User: The target is lactoylglutathione lyase from Alphaproteobacteria: MSIKAIGHVGICVSDMDRSIRFWQDGMGFEVLRQSEFHGRSWRRILELEELDLHTRIIRRDHMTLELLAFDKPGHVGSAERRPMNQLGFTHLAVWVRDIDAVAKRVVEYGGAIVEETRTRFDHPRLKGQWLICTDPDGVRVELVEYPDGEGILEPA

The starting minibinder is: DLELKVQLVNEGKPVKIKVEIDDEAVTVEILVEGKKTTRKVPAKSQAAKELLEALKEKYGEDLFIV

This is the structural model for those sequences.
Amino acid sequence: MSIKAIGHVGICVSDMDRSIRFWQDGMGFEVLRQSEFHGRSWRRILELEELDLHTRIIRRDHMTLELLAFDKPGHVGSAERRPMNQLGFTHLAVWVRDIDAVAKRVVEYGGAIVEETRTRFDHPRLKGQWLICTDPDGVRVELVEYPDGEGILEPA
Amino acid sequence: DLELKVQLVNEGKPVKIKVEIDDEAVTVEILVEGKKTTRKVPAKSQAAKELLEALKEKYGEDLFIV
Repeated sequence: MSIKAIGHVGICVSDMDRSIRFWQDGMGFEVLRQSEFHGRSWRRILELEELDLHTRIIRRDHMTLELLAFDKPGHVGSAERRPMNQLGFTHLAVWVRDIDAVAKRVVEYGGAIVEETRTRFDHPRLKGQWLICTDPDGVRVELVEYPDGEGILEPA
Repeated sequence: DLELKVQLVNEGKPVKIKVEIDDEAVTVEILVEGKKTTRKVPAKSQAAKELLEALKEKYGEDLFIV
């Protein structure tokens, strides 16, 4: 098989310290590596005319993310949450035991809660709670709580 | 040219690595426990290939992946 492994998913961030506070301190990811990229080869790979790139490889459980901060040329776009049906990556799902406790940590560590998305099911065969929050740059984090291992979503 | 600076933990010890590649040479600098080791080999040489492969073997196959 020609594919050896899935390595990571990259997330462009506006401020590395702020993102690390959220993802490491708030969400429990561990920083495995820090890197700085300069030079013509990296500029060609990344299709940028200038480059001063700082990255962090962070990991929790089976998920590896790369946070990318472009000191040059600077990031583009805004922290406004993109429409959910815009093509591309949409969110990261996080399964939680206590959704209110995690939501509190999200806010404490620089994220935001989209309270209008809170959805609760309290039915004998359907129990659970969903809430969308974001990291500091508007990246959606879906919080999903399943009491006693029961829920409407089955792991694939 | 290409320049990469990496900071990681290997076998419980902080490691700093700097790699520079240009038309003439591959230069690698490694700092571990206050000791700095520097190697410079001709670009596009077998020595350069072996040096870069040794770095990946020791510090991670994904060392040069953005």

All structures and binding changes here are computed predictions, not measurements.

The first variant carries Q7E and T37V. Binder Q7 pairs its backbone with target Q34, while T37 has no steady contact. Would it bind weaker than the starting design, or stronger?

Advisor: Probably neither; they are predicted to be roughly equal. E7 keeps the backbone pairing and adds a hydrogen bond and packing with target Q34, to no evident benefit. V37 stays off the interface. The starting design remains the running best.

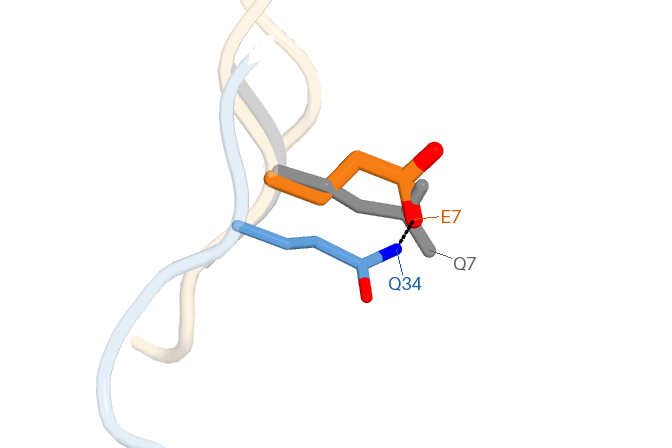
Q7E beside target Q34, with the old side chain gray, the new one orange and target residues blue. Here and below, any dashes link polar atoms that lie close in one sampled model; the text follows the consensus of the predictions, so the two can differ.

User: Binder L4, in the first strand, rests against target F37. Would L4K be considered an affinity-maturing change?

Advisor: No, it sharply erodes predicted affinity. The binder cannot be placed on the target with confidence. A likely reason is that a charged amine is costly to bury against an aromatic ring.

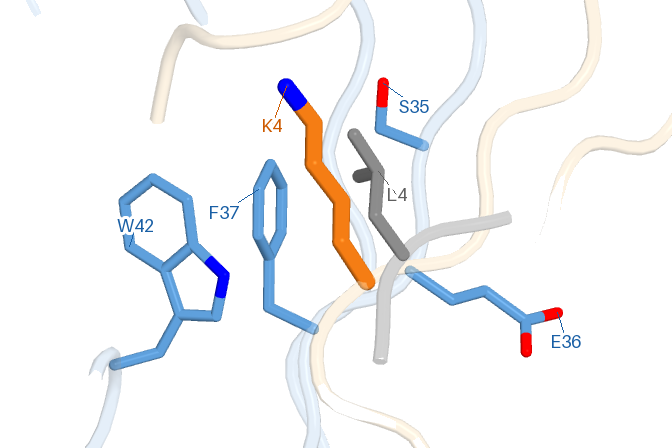
L4K with target S35, E36, F37 and W42.

User: Binder D62 forms a salt bridge and a backbone hydrogen bond with target R33, and binder I65 grazes target H8, R33 and F37. D62G with I65D: keep or toss, binding-wise?

Advisor: Keep; predicted binding improves, and this becomes the running best. G62 gives up the salt bridge but retains the backbone bond, and D65 now lies against target H8. Aspartate may suit that polar neighborhood, or glycine may relax the loop; this variant alone cannot separate the two.

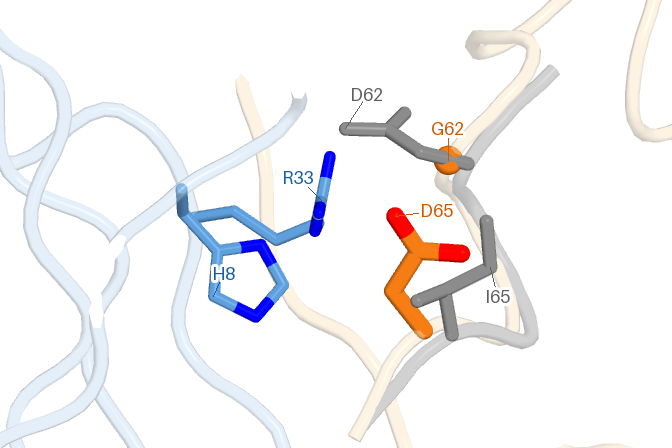
I65D and D62G with target H8 and R33.

User: Binder K36, in the fourth strand, makes no lasting contact with the target. Suppose K36L were introduced. What would happen to binding?

Advisor: Little change is predicted. Leucine does not engage the target either, which probably explains the indifference. K36 stays.

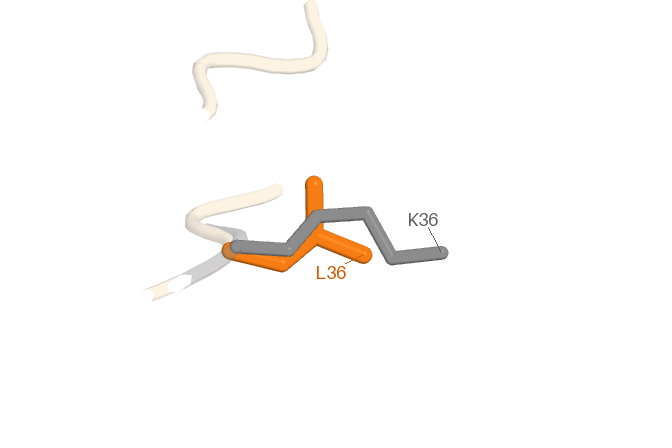
K36L, with no target residue near enough to draw.

User: Binder D1 hydrogen-bonds with target R40 and S41. Binder V66 nestles against target F37, W42 and L46, and its backbone bonds to target H8. Does D1T with V66R impair binding?

Advisor: Yes, modelled binding is severely impaired. T1 retains only the backbone-to-backbone bonds, R66 trades target L46 for I45, and binder E61 loses its salt bridge to target K4. Arginine plausibly fits poorly in this hydrophobic patch, though either substitution could be responsible.

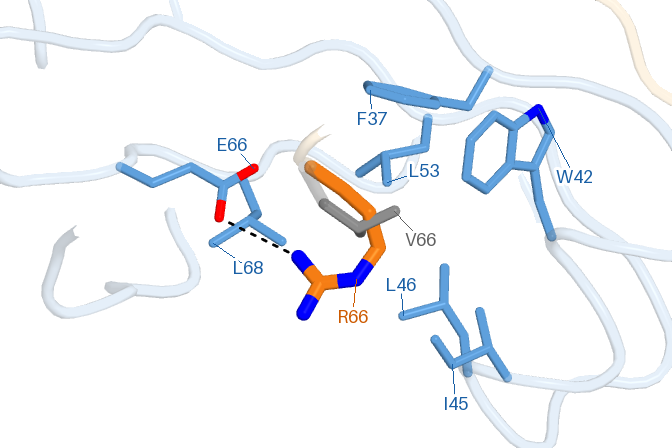
V66R among target residues including F37, W42, I45 and L46.

User: Back to binder L4 and its contact with target F37. Would the L4N variant bind weaker than the running best, or stronger?

Advisor: Much weaker, by prediction, and no reliable bound arrangement emerges. Neutral asparagine fares as badly as lysine, so the trouble seems to go beyond charge to the loss of a hydrophobic side chain.

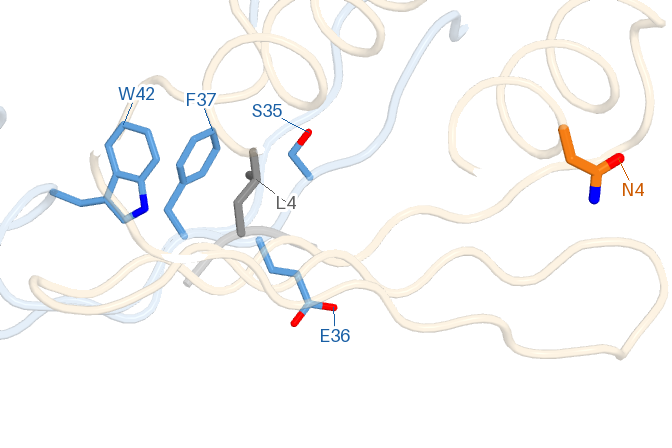
L4N, laid onto the earlier design's pose, with target S35, E36, F37 and W42.

User: Binder V6 sits against target R33. Would V6I count as affinity-maturing?

Advisor: No, computed affinity falls steeply. I6 still touches target R33, but farther along the strand binder L2 loses contact with target S41. The extra carbon may nudge the strand out of position, although the contacts hardly explain so large a loss.

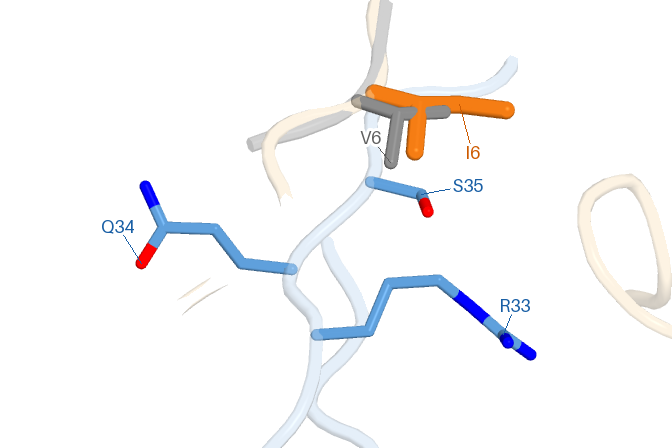
V6I with target R33, Q34 and S35.

User: Binder E61 makes a salt bridge with target K4, while binder A25 has no regular partner on the target. A25V with E61D: keep or toss?

Advisor: Toss; predicted binding worsens. D61 keeps the salt bridge and V25 stays off the interface, so the contacts offer no explanation. The shorter acid could strain the bridge, or valine could disturb the binder's third strand.

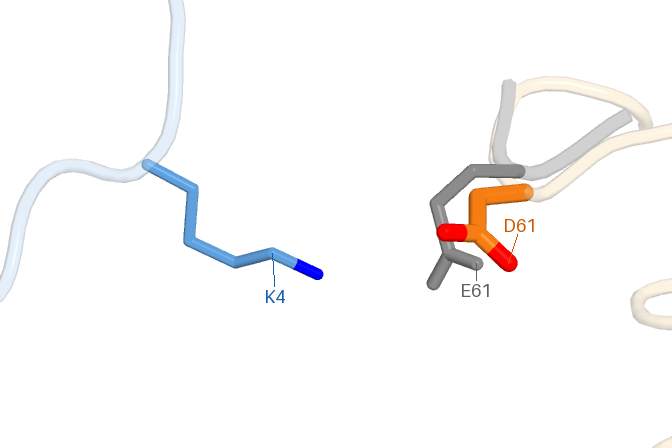
E61D with target K4.

User: Suppose V66N alone were introduced, replacing the valine that meets target F37, W42, L46 and H8. What would happen to binding?

Advisor: It is expected to weaken greatly. N66 still touches target F37 and W42 but loses L46 and the backbone bond to H8. The bridge from binder E61 to target K4 also goes. Asparagine is close to valine in size, which suggests that this patch needs a nonpolar partner.

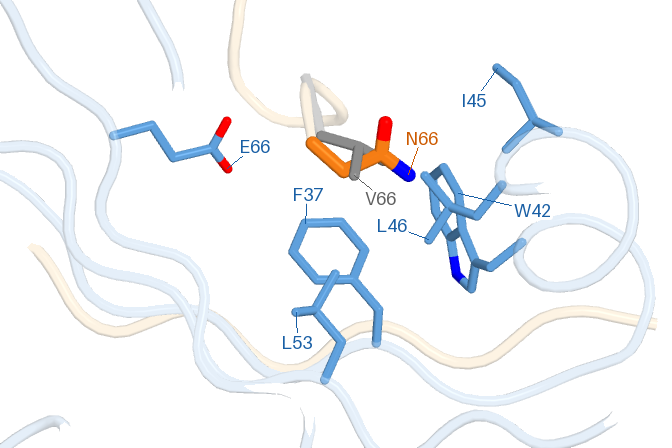
V66N among target residues including F37, W42, I45 and L46.

User: Binder L2 leans on target S41 and W42. Does L2M impair binding?

Advisor: No; predicted binding is left intact. M2 keeps target W42 but not S41. Binder E3 no longer packs against target H38, and binder E61 loses its salt bridge, so these contacts appear dispensable here. With nothing gained, the running best is unchanged.

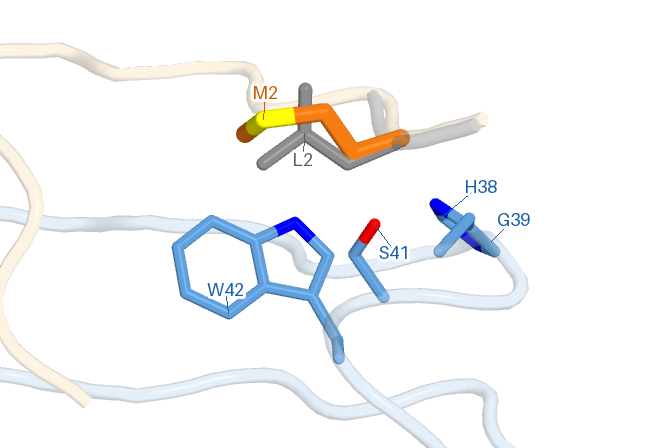
L2M with target H38, G39, S41 and W42.

User: V6S replaces the binder valine that touches target R33. Would this variant bind weaker than the running best, or stronger?

Advisor: Far weaker, the prediction says. S6 exchanges that packing for a hydrogen bond to target S35. Binder V9 gains backbone pairing with target L32, and binder F64 settles against target W42, yet these additions do not compensate. Since isoleucine also loses, the site probably needs both valine's compact shape and its nonpolar surface.

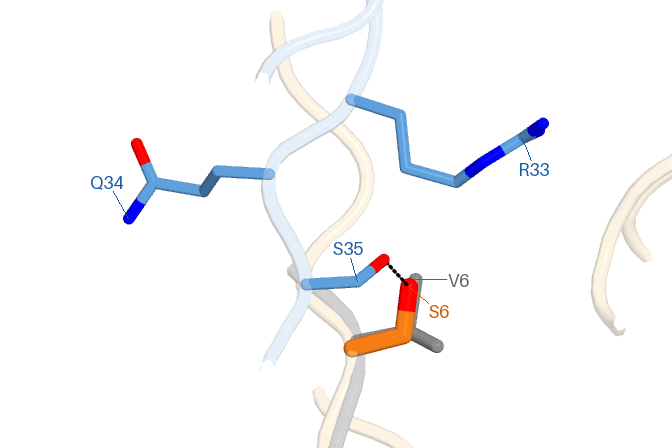
V6S with target R33, Q34 and S35.

User: Binder L2 contacts target S41 and W42, and binder V66 covers target F37, W42 and L46. Would L2I with V66D be an affinity-maturing change?

Advisor: No, it badly erodes modelled affinity, leaving no trustworthy picture of the complex. A carboxylate in the hydrophobic patch is a plausible cause, in line with V66N, but L2I may contribute too.

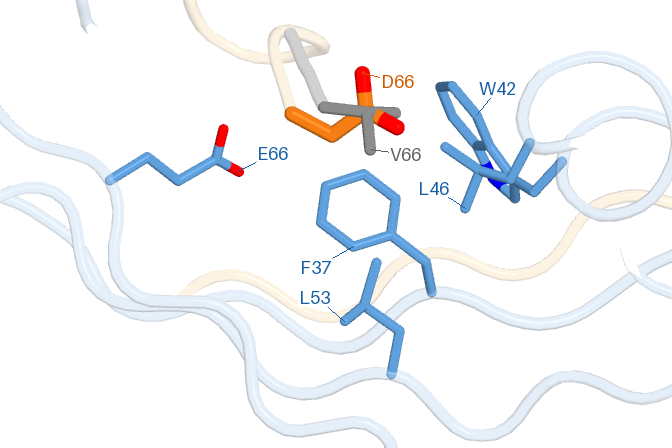
V66D with target F37, W42, L46, L53 and E66.

User: Binder Q7 pairs with the backbone of target Q34, and binder V66 occupies that same patch. Q7H with V66M: keep or toss?

Advisor: Toss; computed binding worsens. H7 preserves the pairing and M66 reaches all of valine's partners, so no missing contact accounts for it. Long, flexible methionine may fit less snugly, though the histidine cannot be ruled out.

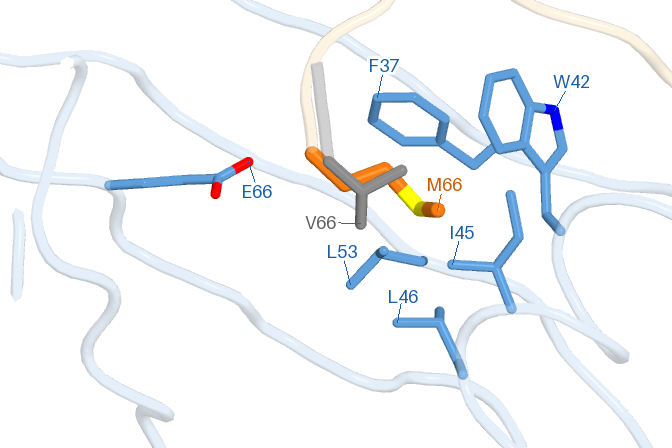
V66M among target residues including F37, W42, I45 and L46.

User: Binder F64 only brushes target F37 and W42, while binder L2 rests on target S41 and W42. What would happen to binding if L2F and F64H were introduced?

Advisor: It is predicted to weaken drastically, and the binder's placement becomes uncertain. A bulky ring at position 2 might crowd the target helix, or histidine at 64 might deprive the binder's loop of hydrophobic support. The two effects cannot be told apart.

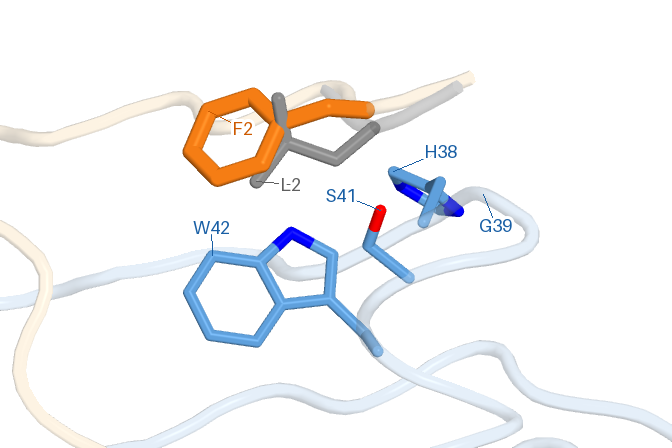
L2F with target H38, G39, S41 and W42.

User: Does L4M, at the binder leucine facing target F37, impair binding?

Advisor: Yes, predicted binding is impaired, though less than with lysine or asparagine. M4 touches both target F37 and W42. Staying hydrophobic seems to preserve the binding arrangement, while leucine's branched shape probably fits better. L4 stays.

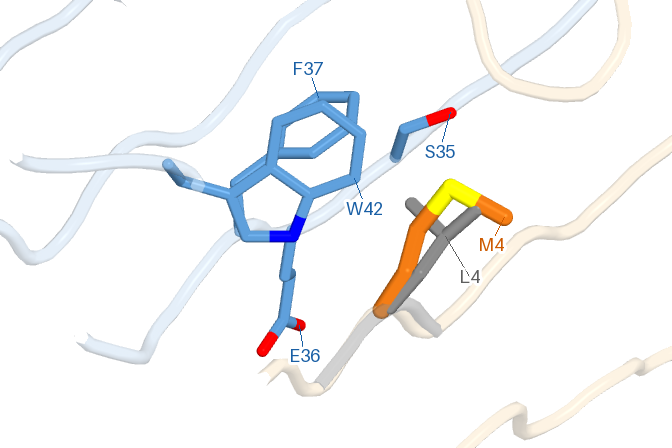
L4M with target S35, E36, F37 and W42.

User: L2D puts an acid where binder L2 meets target S41 and W42. Would this variant bind weaker than the running best, or stronger?

Advisor: Stronger, according to the prediction, and it becomes the running best. D2 fits against target G39, S41 and W42, hydrogen-bonds to the backbone of R40 and S41, and makes another bond to S41. Binder D1 gives up several of its bonds to those residues, while the backbone of binder F64 gains one to target W42. Target R40 and S41 begin a helix, where free backbone NH groups welcome a small negative side chain, so aspartate probably acts as a cap in a way nonpolar residues cannot.

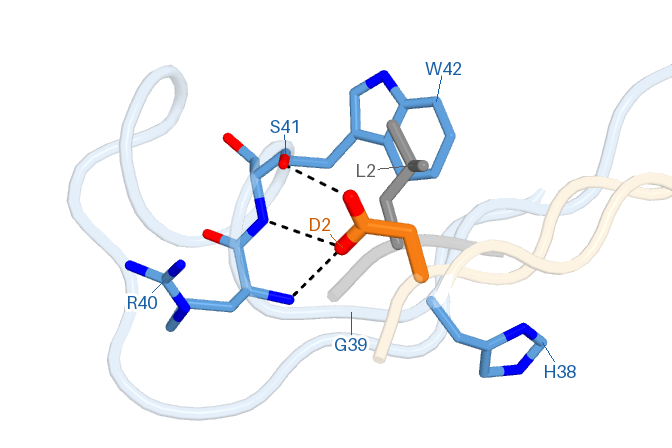
L2D with target H38, G39, R40, S41 and W42.

User: Binder D2 now bonds to target R40 and S41, and binder V41 has no steady target contact. Would D2L with V41A mature affinity?

Advisor: No, expected affinity drops sharply. L2 returns to simple packing and D1 recovers its bonds, but binder L4 and F64 lose contacts with target W42, and binder E61 loses its salt bridge. Removing the proposed cap likely explains part of the drop. V41A may add to it by loosening the binder's fold.

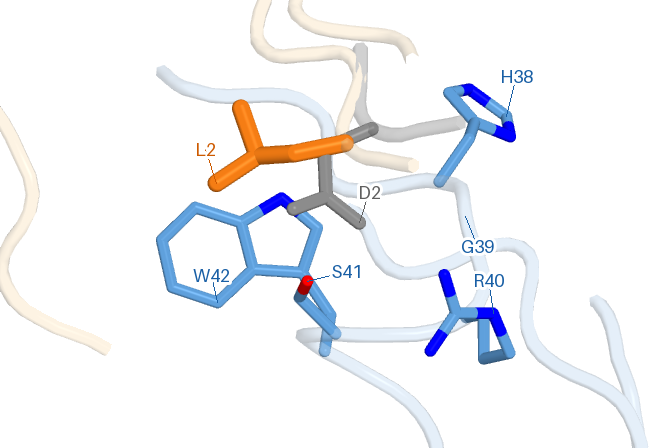
D2L with target H38, G39, R40, S41 and W42.

User: Binder G62 holds target R33 through a backbone hydrogen bond. G62D: keep or toss?

Advisor: Either. Predicted binding is essentially unaffected, so the running best keeps G62. D62 restores the salt bridge with target R33 and binder F64 packs against target W42, while the bridge from binder E61 to target K4 disappears. This hints that I65D drove the earlier gain, although position 2 has changed since then.

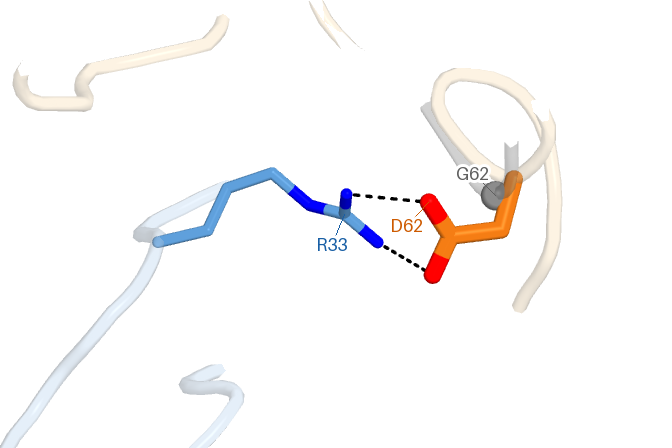
G62D with target R33.

User: Which design is best overall?

Advisor: The one carrying L2D, D62G and I65D, which has a confidently modelled interface and is predicted to bind far better than the start: DDELKVQLVNEGKPVKIKVEIDDEAVTVEILVEGKKTTRKVPAKSQAAKELLEALKEKYGEGLFDV

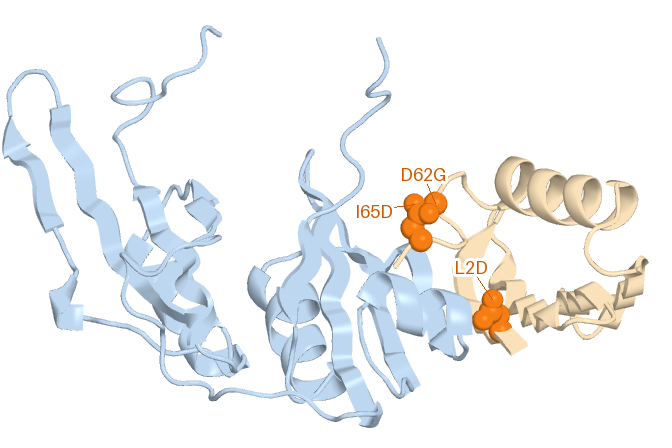
The whole final complex, with the target pale blue, the binder pale orange and the side chains that differ from the start as orange spheres.

User: What does this target want from a binder?

Advisor: The predictions favor a first strand that pairs with the target's own, using the backbones of binder E3, K5 and Q7 against target H38, E36 and Q34. Along that strand, they favor aspartate at position 2 for the start of the target helix, leucine at 4 against target F37 and W42, and valine at 6, which joins binder L8 against target R33.

At the binder's other end, they favor a compact hydrophobic residue at 66, with valine covering target F37, W42 and L46. Position 62 accepts glycine or aspartate, since either offers its backbone to target R33. Binder D65 is worth retaining, although it has no steady contact in the final complex. So is binder E61, though its bridge to target K4 can be lost without an evident penalty.

The predictions argue against polar or charged side chains at 4 and 66, and against either extra bulk or polarity at 6. Even conservative substitutions such as L4M and V6I carry a cost, and an added hydrogen bond or salt bridge does not by itself promise better predicted binding.